Interviewer: The target is an Alphaproteobacteria muconolactone isomerase domain-containing protein, possibly just one domain of it: MQFVIFGKFNDKYAAMSPSEQKSGIEAEWAKSREYYSRGYLRAIWLFENDEGIMSLFDAESRDHMEMLLAGYPGMQQGFVTAEIRGIEPYSGFFPELAK

The starting binder is a nanobody: EVQLLESGGGLVQPGGSLRLSCAASGRVDSNWDVAWFRQAPGKERELVSEIDGDGDITYADSVKGRFTISRDNSKNTLYLQMNSLKPEDTAVYYCNAERYYQFRRLDYWGQGTLVTVSS

This is the structural model for those sequences.
């Protein structure tokens, strides 16, 4: 099943020191590299103007996706806020193949 | 955009002193990590000294007690005072500014200034 994650740093992150912010980002990146290598994280983008990230995940279920998200240090320590949306393939490019 | 410009390199005798400067342009402020690196011929670039965004200072063991890093945020300038210079301090010295911010790593380098310690 595919999911889009919208994540951003929140007010707790903004109050962290420069060194804490650096450590937090490095820890998020390390978890993202792990999930990428395991085939869960498929793609990730940054929004312009510090509006956060959008990432694409493959997970077994919504419960599995929630468990993967809870594995991020930013979620565990409360400095990242995230939203999960389930997604399906777009049929409009090749509607004849969808039949 | 950030630009870093080193100056103050030159030829000096063993035991001598030099002061390096790095003028930063753009958005480098006290929240950025600023550092001096050096690269001797045929060697990898190595950290000499850093002031992190919290203001904590680190020195490589080989320069501790001889070199002093400082920054003047009002002039947006990083300094390296080098005393008791040795032939093994001969290298190109690079200024670096780094900022981890909003899921990004911003990382800028100067072009370098040559320091030669020779009789």

Where do they meet?

Designer: Numbering each chain sequentially, the nanobody's CDR1 and CDR2 meet the target's helical P18, S19 and K22. CDR3 runs past Q21, I25, E26 and W29 to the strand residues F9, L46 and I53 and the loop residues F47 and D50. All structures and binding effects here come from prediction, not laboratory measurement.

Interviewer: What do the nanobody substitutions D54Q and R99K do?

Designer: D54 in CDR2 hydrogen bonds to the side chain and backbone of target S19, and R99 in CDR3 to target Q21. Predicted affinity is far lower, and no reliable binding mode emerges. These bonds may need precise geometry, though either substitution could be responsible.

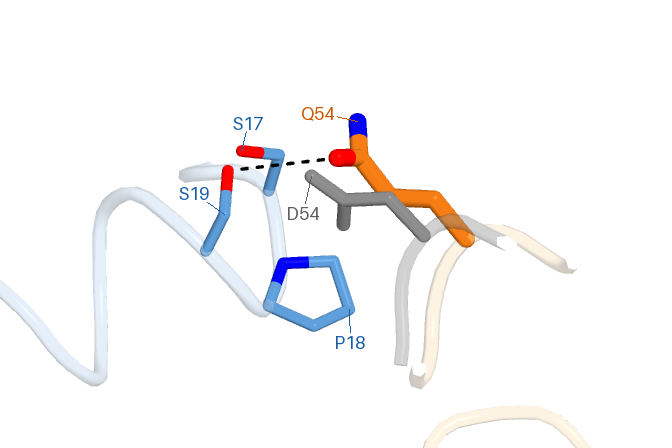
D54Q near target S17, P18 and S19, with the old side chain gray, the new one orange and target residues blue. Here and below, any dashes link polar atoms that lie close in one sampled model; only those that persist from model to model count as bonds in the text.

Interviewer: And D54E, R99Y and Y100H?

Designer: Besides those same bonding residues, this replaces Y100, which lies against target K22, I25, E26 and W29. The mutant is a much poorer predicted binder, with no dependable placement. Histidine may cover that helix face less well, but the substitutions cannot be separated.

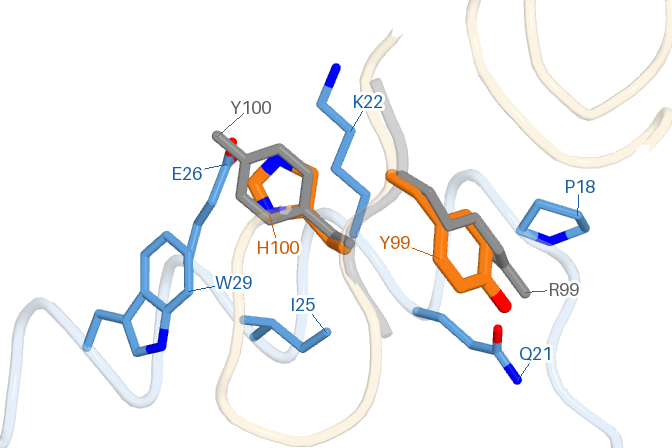
Y100H and R99Y with target P18, Q21, K22, I25, E26 and W29.

Interviewer: What about D29S with R105E?

Designer: The nanobody's D29, in CDR1, has no lasting contact, while R105 in CDR3 rests on target W29. The pair is predicted to weaken binding sharply, leaving the complex uncertain. Arginine can stack its positive charge on an aromatic ring, which glutamate cannot do.

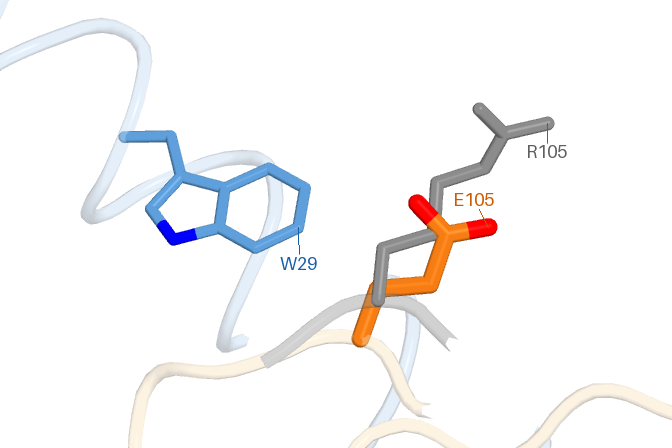
R105E beside target W29.

Interviewer: How does N31L, Y101L and F103D fare?

Designer: N31 in CDR1 touches target P18. In CDR3, Y101 touches target D50, and F103 sits among K8, F9, L46 and I53. The combination is computed to be unfavorable. L31 keeps P18, but L101 only grazes I25. D103 retains F9 and L46 and hydrogen bonds to W29, yet loses K8 and I53. Placing charge in this greasy pocket is probably costly.

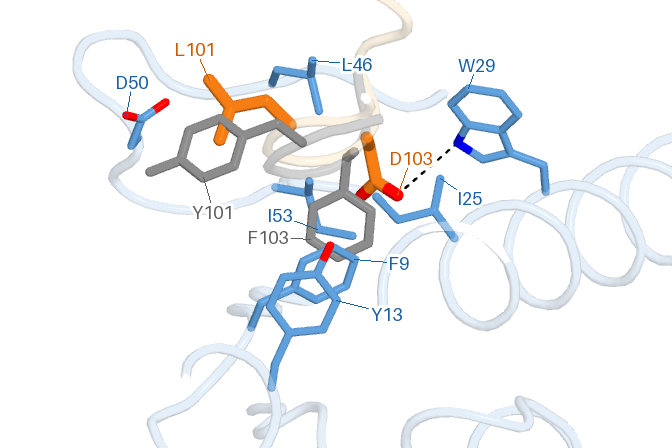
F103D and Y101L with target F9, Y13, I25, W29, L46, D50 and I53.

Interviewer: What happens with G53S and R105K?

Designer: G53 in CDR2 brushes target P18, and R105 lies on target W29. The changes are predicted to be severely damaging, and the model cannot place the nanobody confidently. The loop may need glycine's flexibility, or lysine may be a poor stand-in for arginine's flat head.

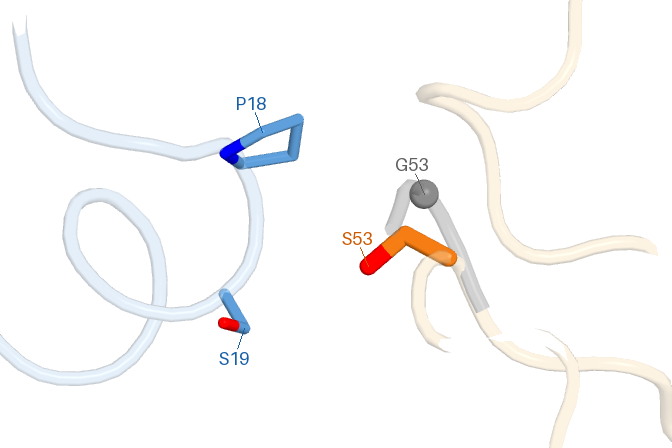
G53S near target P18 and S19.

Interviewer: And arginines together, Q102R and F103R?

Designer: Q102 in CDR3 touches target D50, and F103 occupies the hydrophobic pocket. Predicted affinity falls steeply, with no trustworthy complex to inspect. As with aspartate, I suspect charge at 103 suits the pocket badly, though Q102R may contribute.

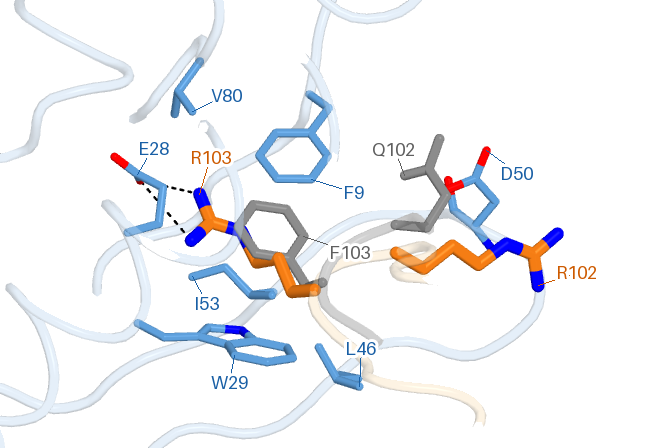
F103R and Q102R with target F9, E28, W29, L46, D50, I53 and V80.

Interviewer: What comes of D33A, D52N and F103W?

Designer: D33 in CDR1 forms a salt bridge with target K22, D52 in CDR2 skims target S19, and F103 is the pocket residue. This mutant is a better predicted binder and becomes the working design. A33 gives up the bridge and N52 still skims S19. W103 contacts G7, K8, F9, G52, I53 and V80, so fuller pocket filling is a plausible, though not isolated, explanation.

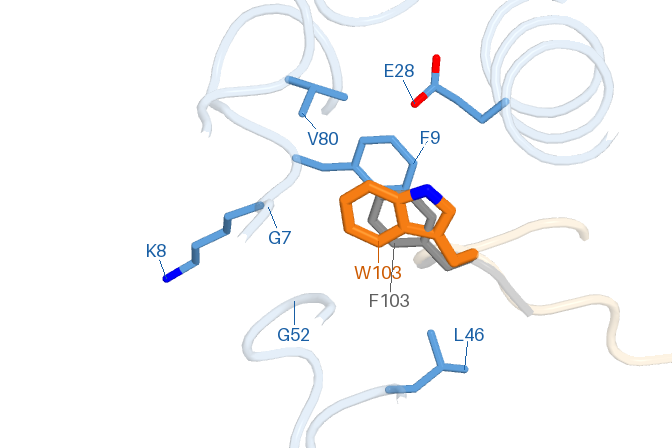
F103W with target G7, K8, F9, E28, L46, G52 and V80.

Interviewer: From there, R104K and R105N?

Designer: R104 in CDR3 lies against target L46, hydrogen bonds to the F47 backbone and pairs with D50, while R105 touches W29. The substitutions are predicted to weaken binding. K104 keeps L46 and the salt bridge but loses the backbone bond, and N105 still meets W29. Arginine's branched head probably serves both polar partners better than lysine's amine.

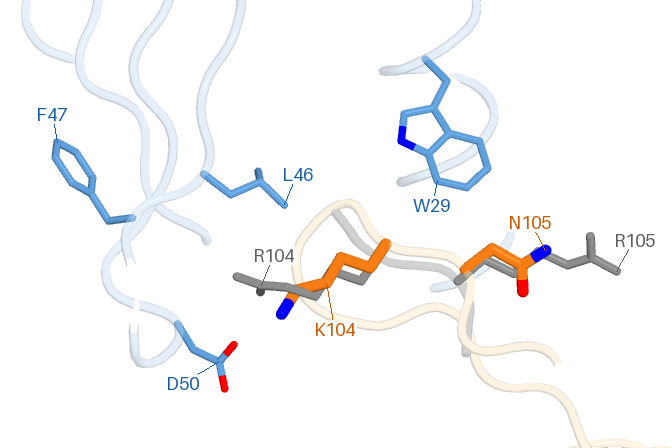
R104K and R105N with target W29, L46, F47 and D50.

Interviewer: How about R99F, Q102R and R105V?

Designer: In this working design R99 has no persistent partner, Q102 touches target D50, and R105 touches target W29. The set is computed to be strongly unfavorable. Yet R102 gains F9 and a salt bridge to D50, V105 keeps W29, and F99 finds no steady partner. These contacts do not explain the drop.

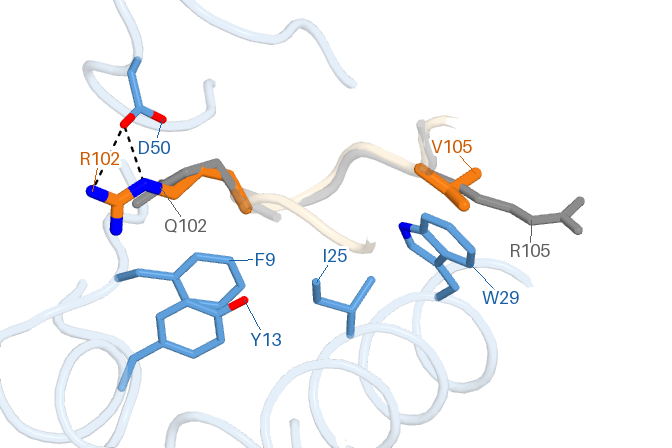
Q102R and R105V with target F9, Y13, I25, W29 and D50.

Interviewer: What about N31R, D54L and Y101S?

Designer: N31 touches target P18, D54 bonds to target S19, and Y101 touches target D50. Predicted affinity is lower. R31 loses contact, L54 trades hydrogen bonds for packing on P18, and S101 makes only glancing contacts. Elsewhere, R99 pairs with target D50 and Q102 reaches K8 and F9, but Y100 loses E26 and W29. Losing the CDR2 anchor may loosen the hold on the helix.

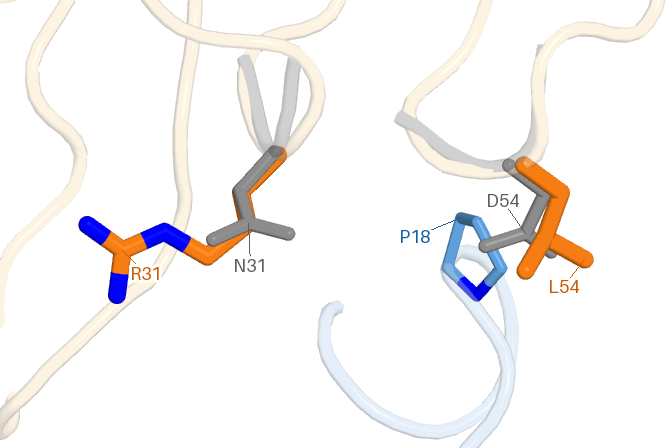
D54L and N31R near target P18, with the old binder overlaid on the new pose.

Interviewer: And A33D with Y100I?

Designer: A33 has no steady contact. Y100 covers target K22, I25, E26 and W29 and hydrogen bonds to E26. The pair is predicted to be advantageous, giving a new working design. D33 restores the K22 salt bridge, and I100 covers the same residues without the hydrogen bond. Y101 now meets target Y13 and Q21, and Q102's backbone bonds to Y13. The bridge, a resettled CDR3, or both could account for the gain.

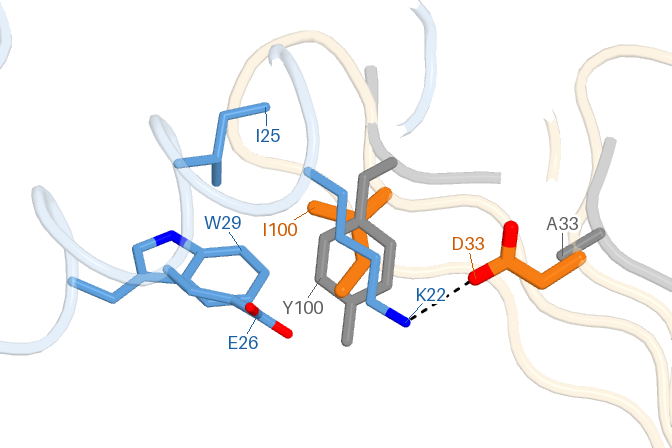
Y100I and A33D with target K22, I25, E26 and W29.

Interviewer: What do N52T and D54E do?

Designer: N52 skims target S19, and D54 now hydrogen bonds to both S17 and S19. The result is a poorer predicted binder. T52 has no steady contact. E54 keeps S17 and the S19 backbone but loses the S19 side-chain bond, and both D33 and CDR3's E98 lose their salt bridges to target K22. The longer acid may nudge the nanobody out of position.

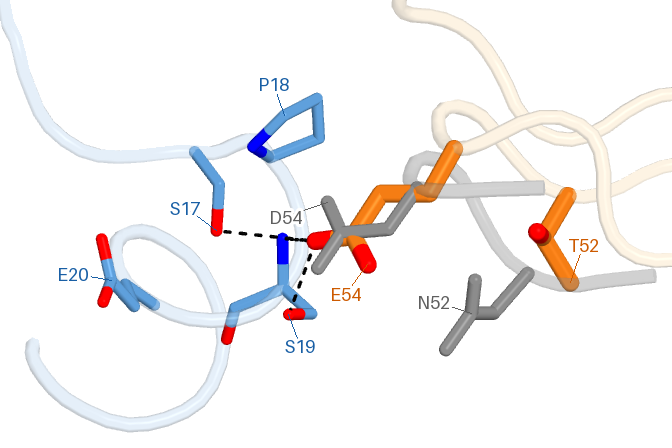
D54E and N52T with target S17, P18, S19 and E20.

Interviewer: And Y101N with R104N?

Designer: Y101 lies against target Y13 and Q21, and R104 engages L46, F47 and D50. Binding is predicted to weaken greatly, with no convincing pose. Asparagine lacks the reach and charge of arginine, which probably matters at 104, though losing the ring at 101 may too.

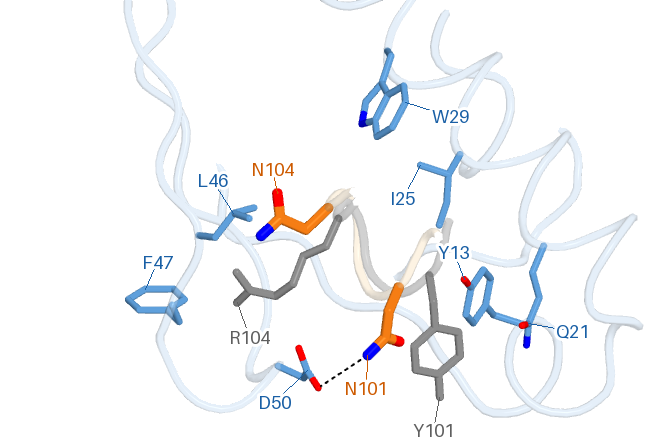
R104N and Y101N with target Y13, Q21, I25, W29, L46, F47 and D50.

Interviewer: How does D33T, N52K and R105K turn out?

Designer: D33 pairs with target K22, while N52 and R105 lightly touch target S19 and W29. Predicted affinity is much lower, and the placement is unresolved. Removing an acid and adding a lysine near K22 could be electrostatically costly, but an earlier mutant improved without D33, so its loss alone is a doubtful explanation.

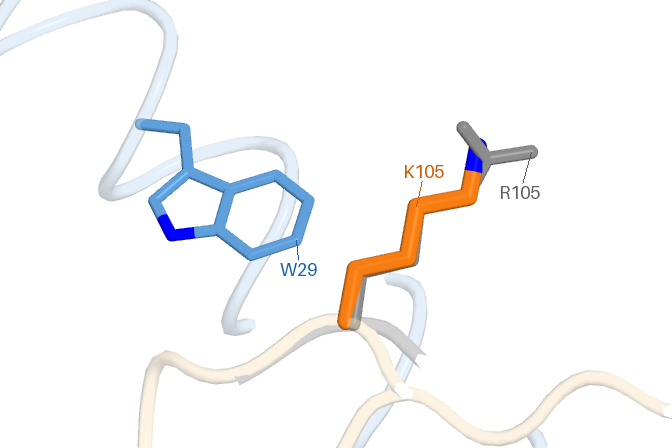
R105K next to target W29.

Interviewer: What about Y101H and Q102N?

Designer: Y101 rests on target Y13 and Q21. Q102 touches F9, Y13 and D50, with its backbone bonded to Y13. The pair is computed to be favorable and is carried into the working design. H101 stays against Y13 and hydrogen bonds to it and Q21. N102 gives up F9, keeps the backbone bond and adds a hydrogen bond to D50. These compact polar side chains seem to match their partners well, though the credit is shared.

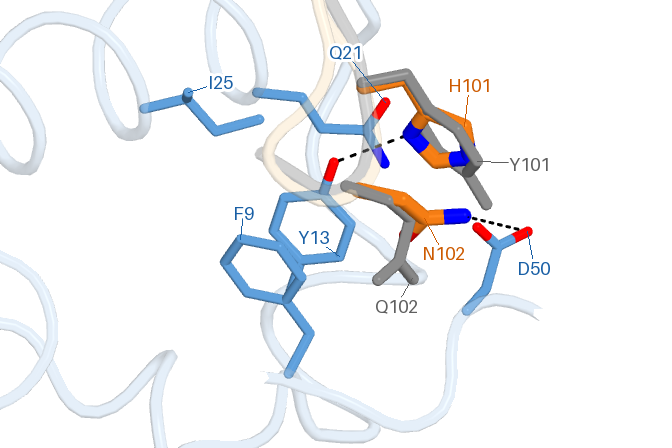
Q102N and Y101H with target F9, Y13, Q21, I25 and D50.

Interviewer: And G53N with I100R?

Designer: G53 brushes target P18 and S19, and I100 covers the helix face around I25 and W29. This is predicted to be very damaging, and no reliable complex forms in the model. Again glycine may be needed, or the face may prefer a less polar partner.

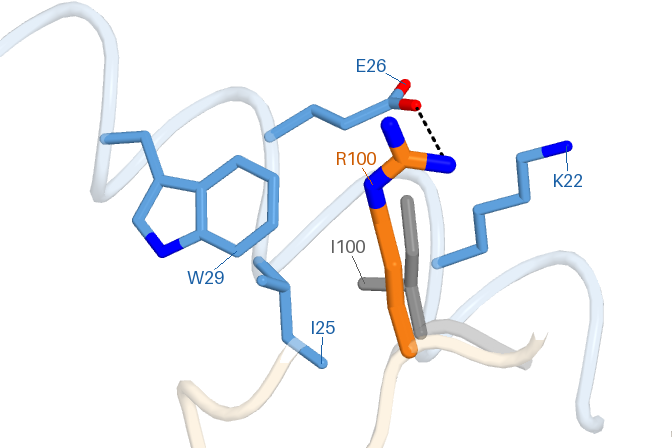
I100R with target K22, I25, E26 and W29.

Interviewer: What happens with D33L, D54I and R105M?

Designer: D33 pairs with target K22, D54 bonds to S17 and S19, and R105 grazes W29. The mutant is a far poorer predicted binder, and its pose shifts. L33 makes only faint contacts and I54 no steady ones, while M105 meets K22 and W29. N52 picks up bonds to S17 and S19, but N31, R99 and I100 lose target P18, Q21 and E26, respectively. Hydrophobic side chains apparently cannot replace the polar anchors.

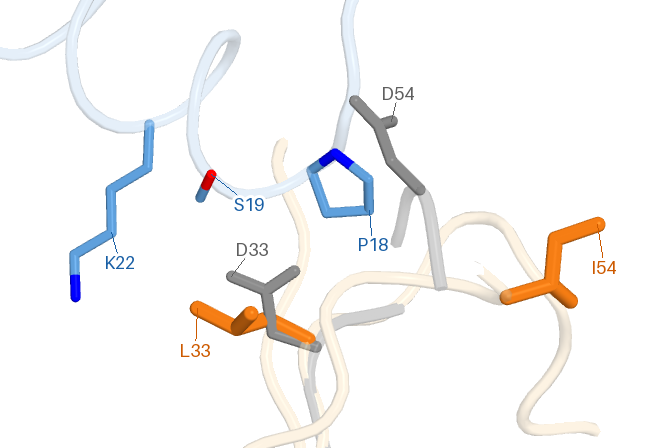
D54I and D33L with target P18, S19 and K22, with the old binder overlaid on the new pose.

Interviewer: Which design is best overall?

Designer: The one carrying D52N, Y100I, Y101H, Q102N and F103W, with D33 restored. Its modelled interface is confident, and its predicted affinity is far higher than at the start: EVQLLESGGGLVQPGGSLRLSCAASGRVDSNWDVAWFRQAPGKERELVSEINGDGDITYADSVKGRFTISRDNSKNTLYLQMNSLKPEDTAVYYCNAERIHNWRRLDYWGQGTLVTVSS

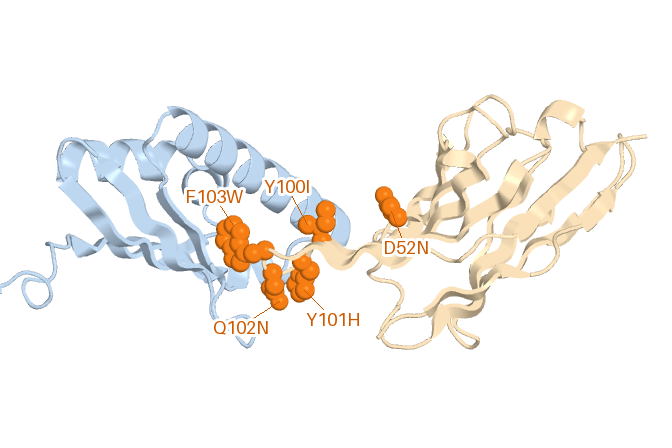
The final complex, target pale blue and binder pale orange, with side chains that differ from the start as orange spheres.

Interviewer: What does this target want from a binder?

Designer: The predictions favor a large aromatic at 103 in the target's F9, L46, I53 and V80 pocket, isoleucine at 100 against I25 and W29, and arginine at 104 for F47 and D50. They favor compact hydrogen bonders, H101 and N102, for target Y13, Q21 and D50, with R99 also bonding to Q21. D54 and N52 suit the target's S17 and S19 region, and acids at 33 and 98 suit K22.

They disfavor charge at 103 and longer or greasy side chains at 54. Every mutant replacing the nanobody's G53, R99, R104 or R105 is also a poorer predicted binder, although each carries other substitutions, so no single position can be blamed with certainty.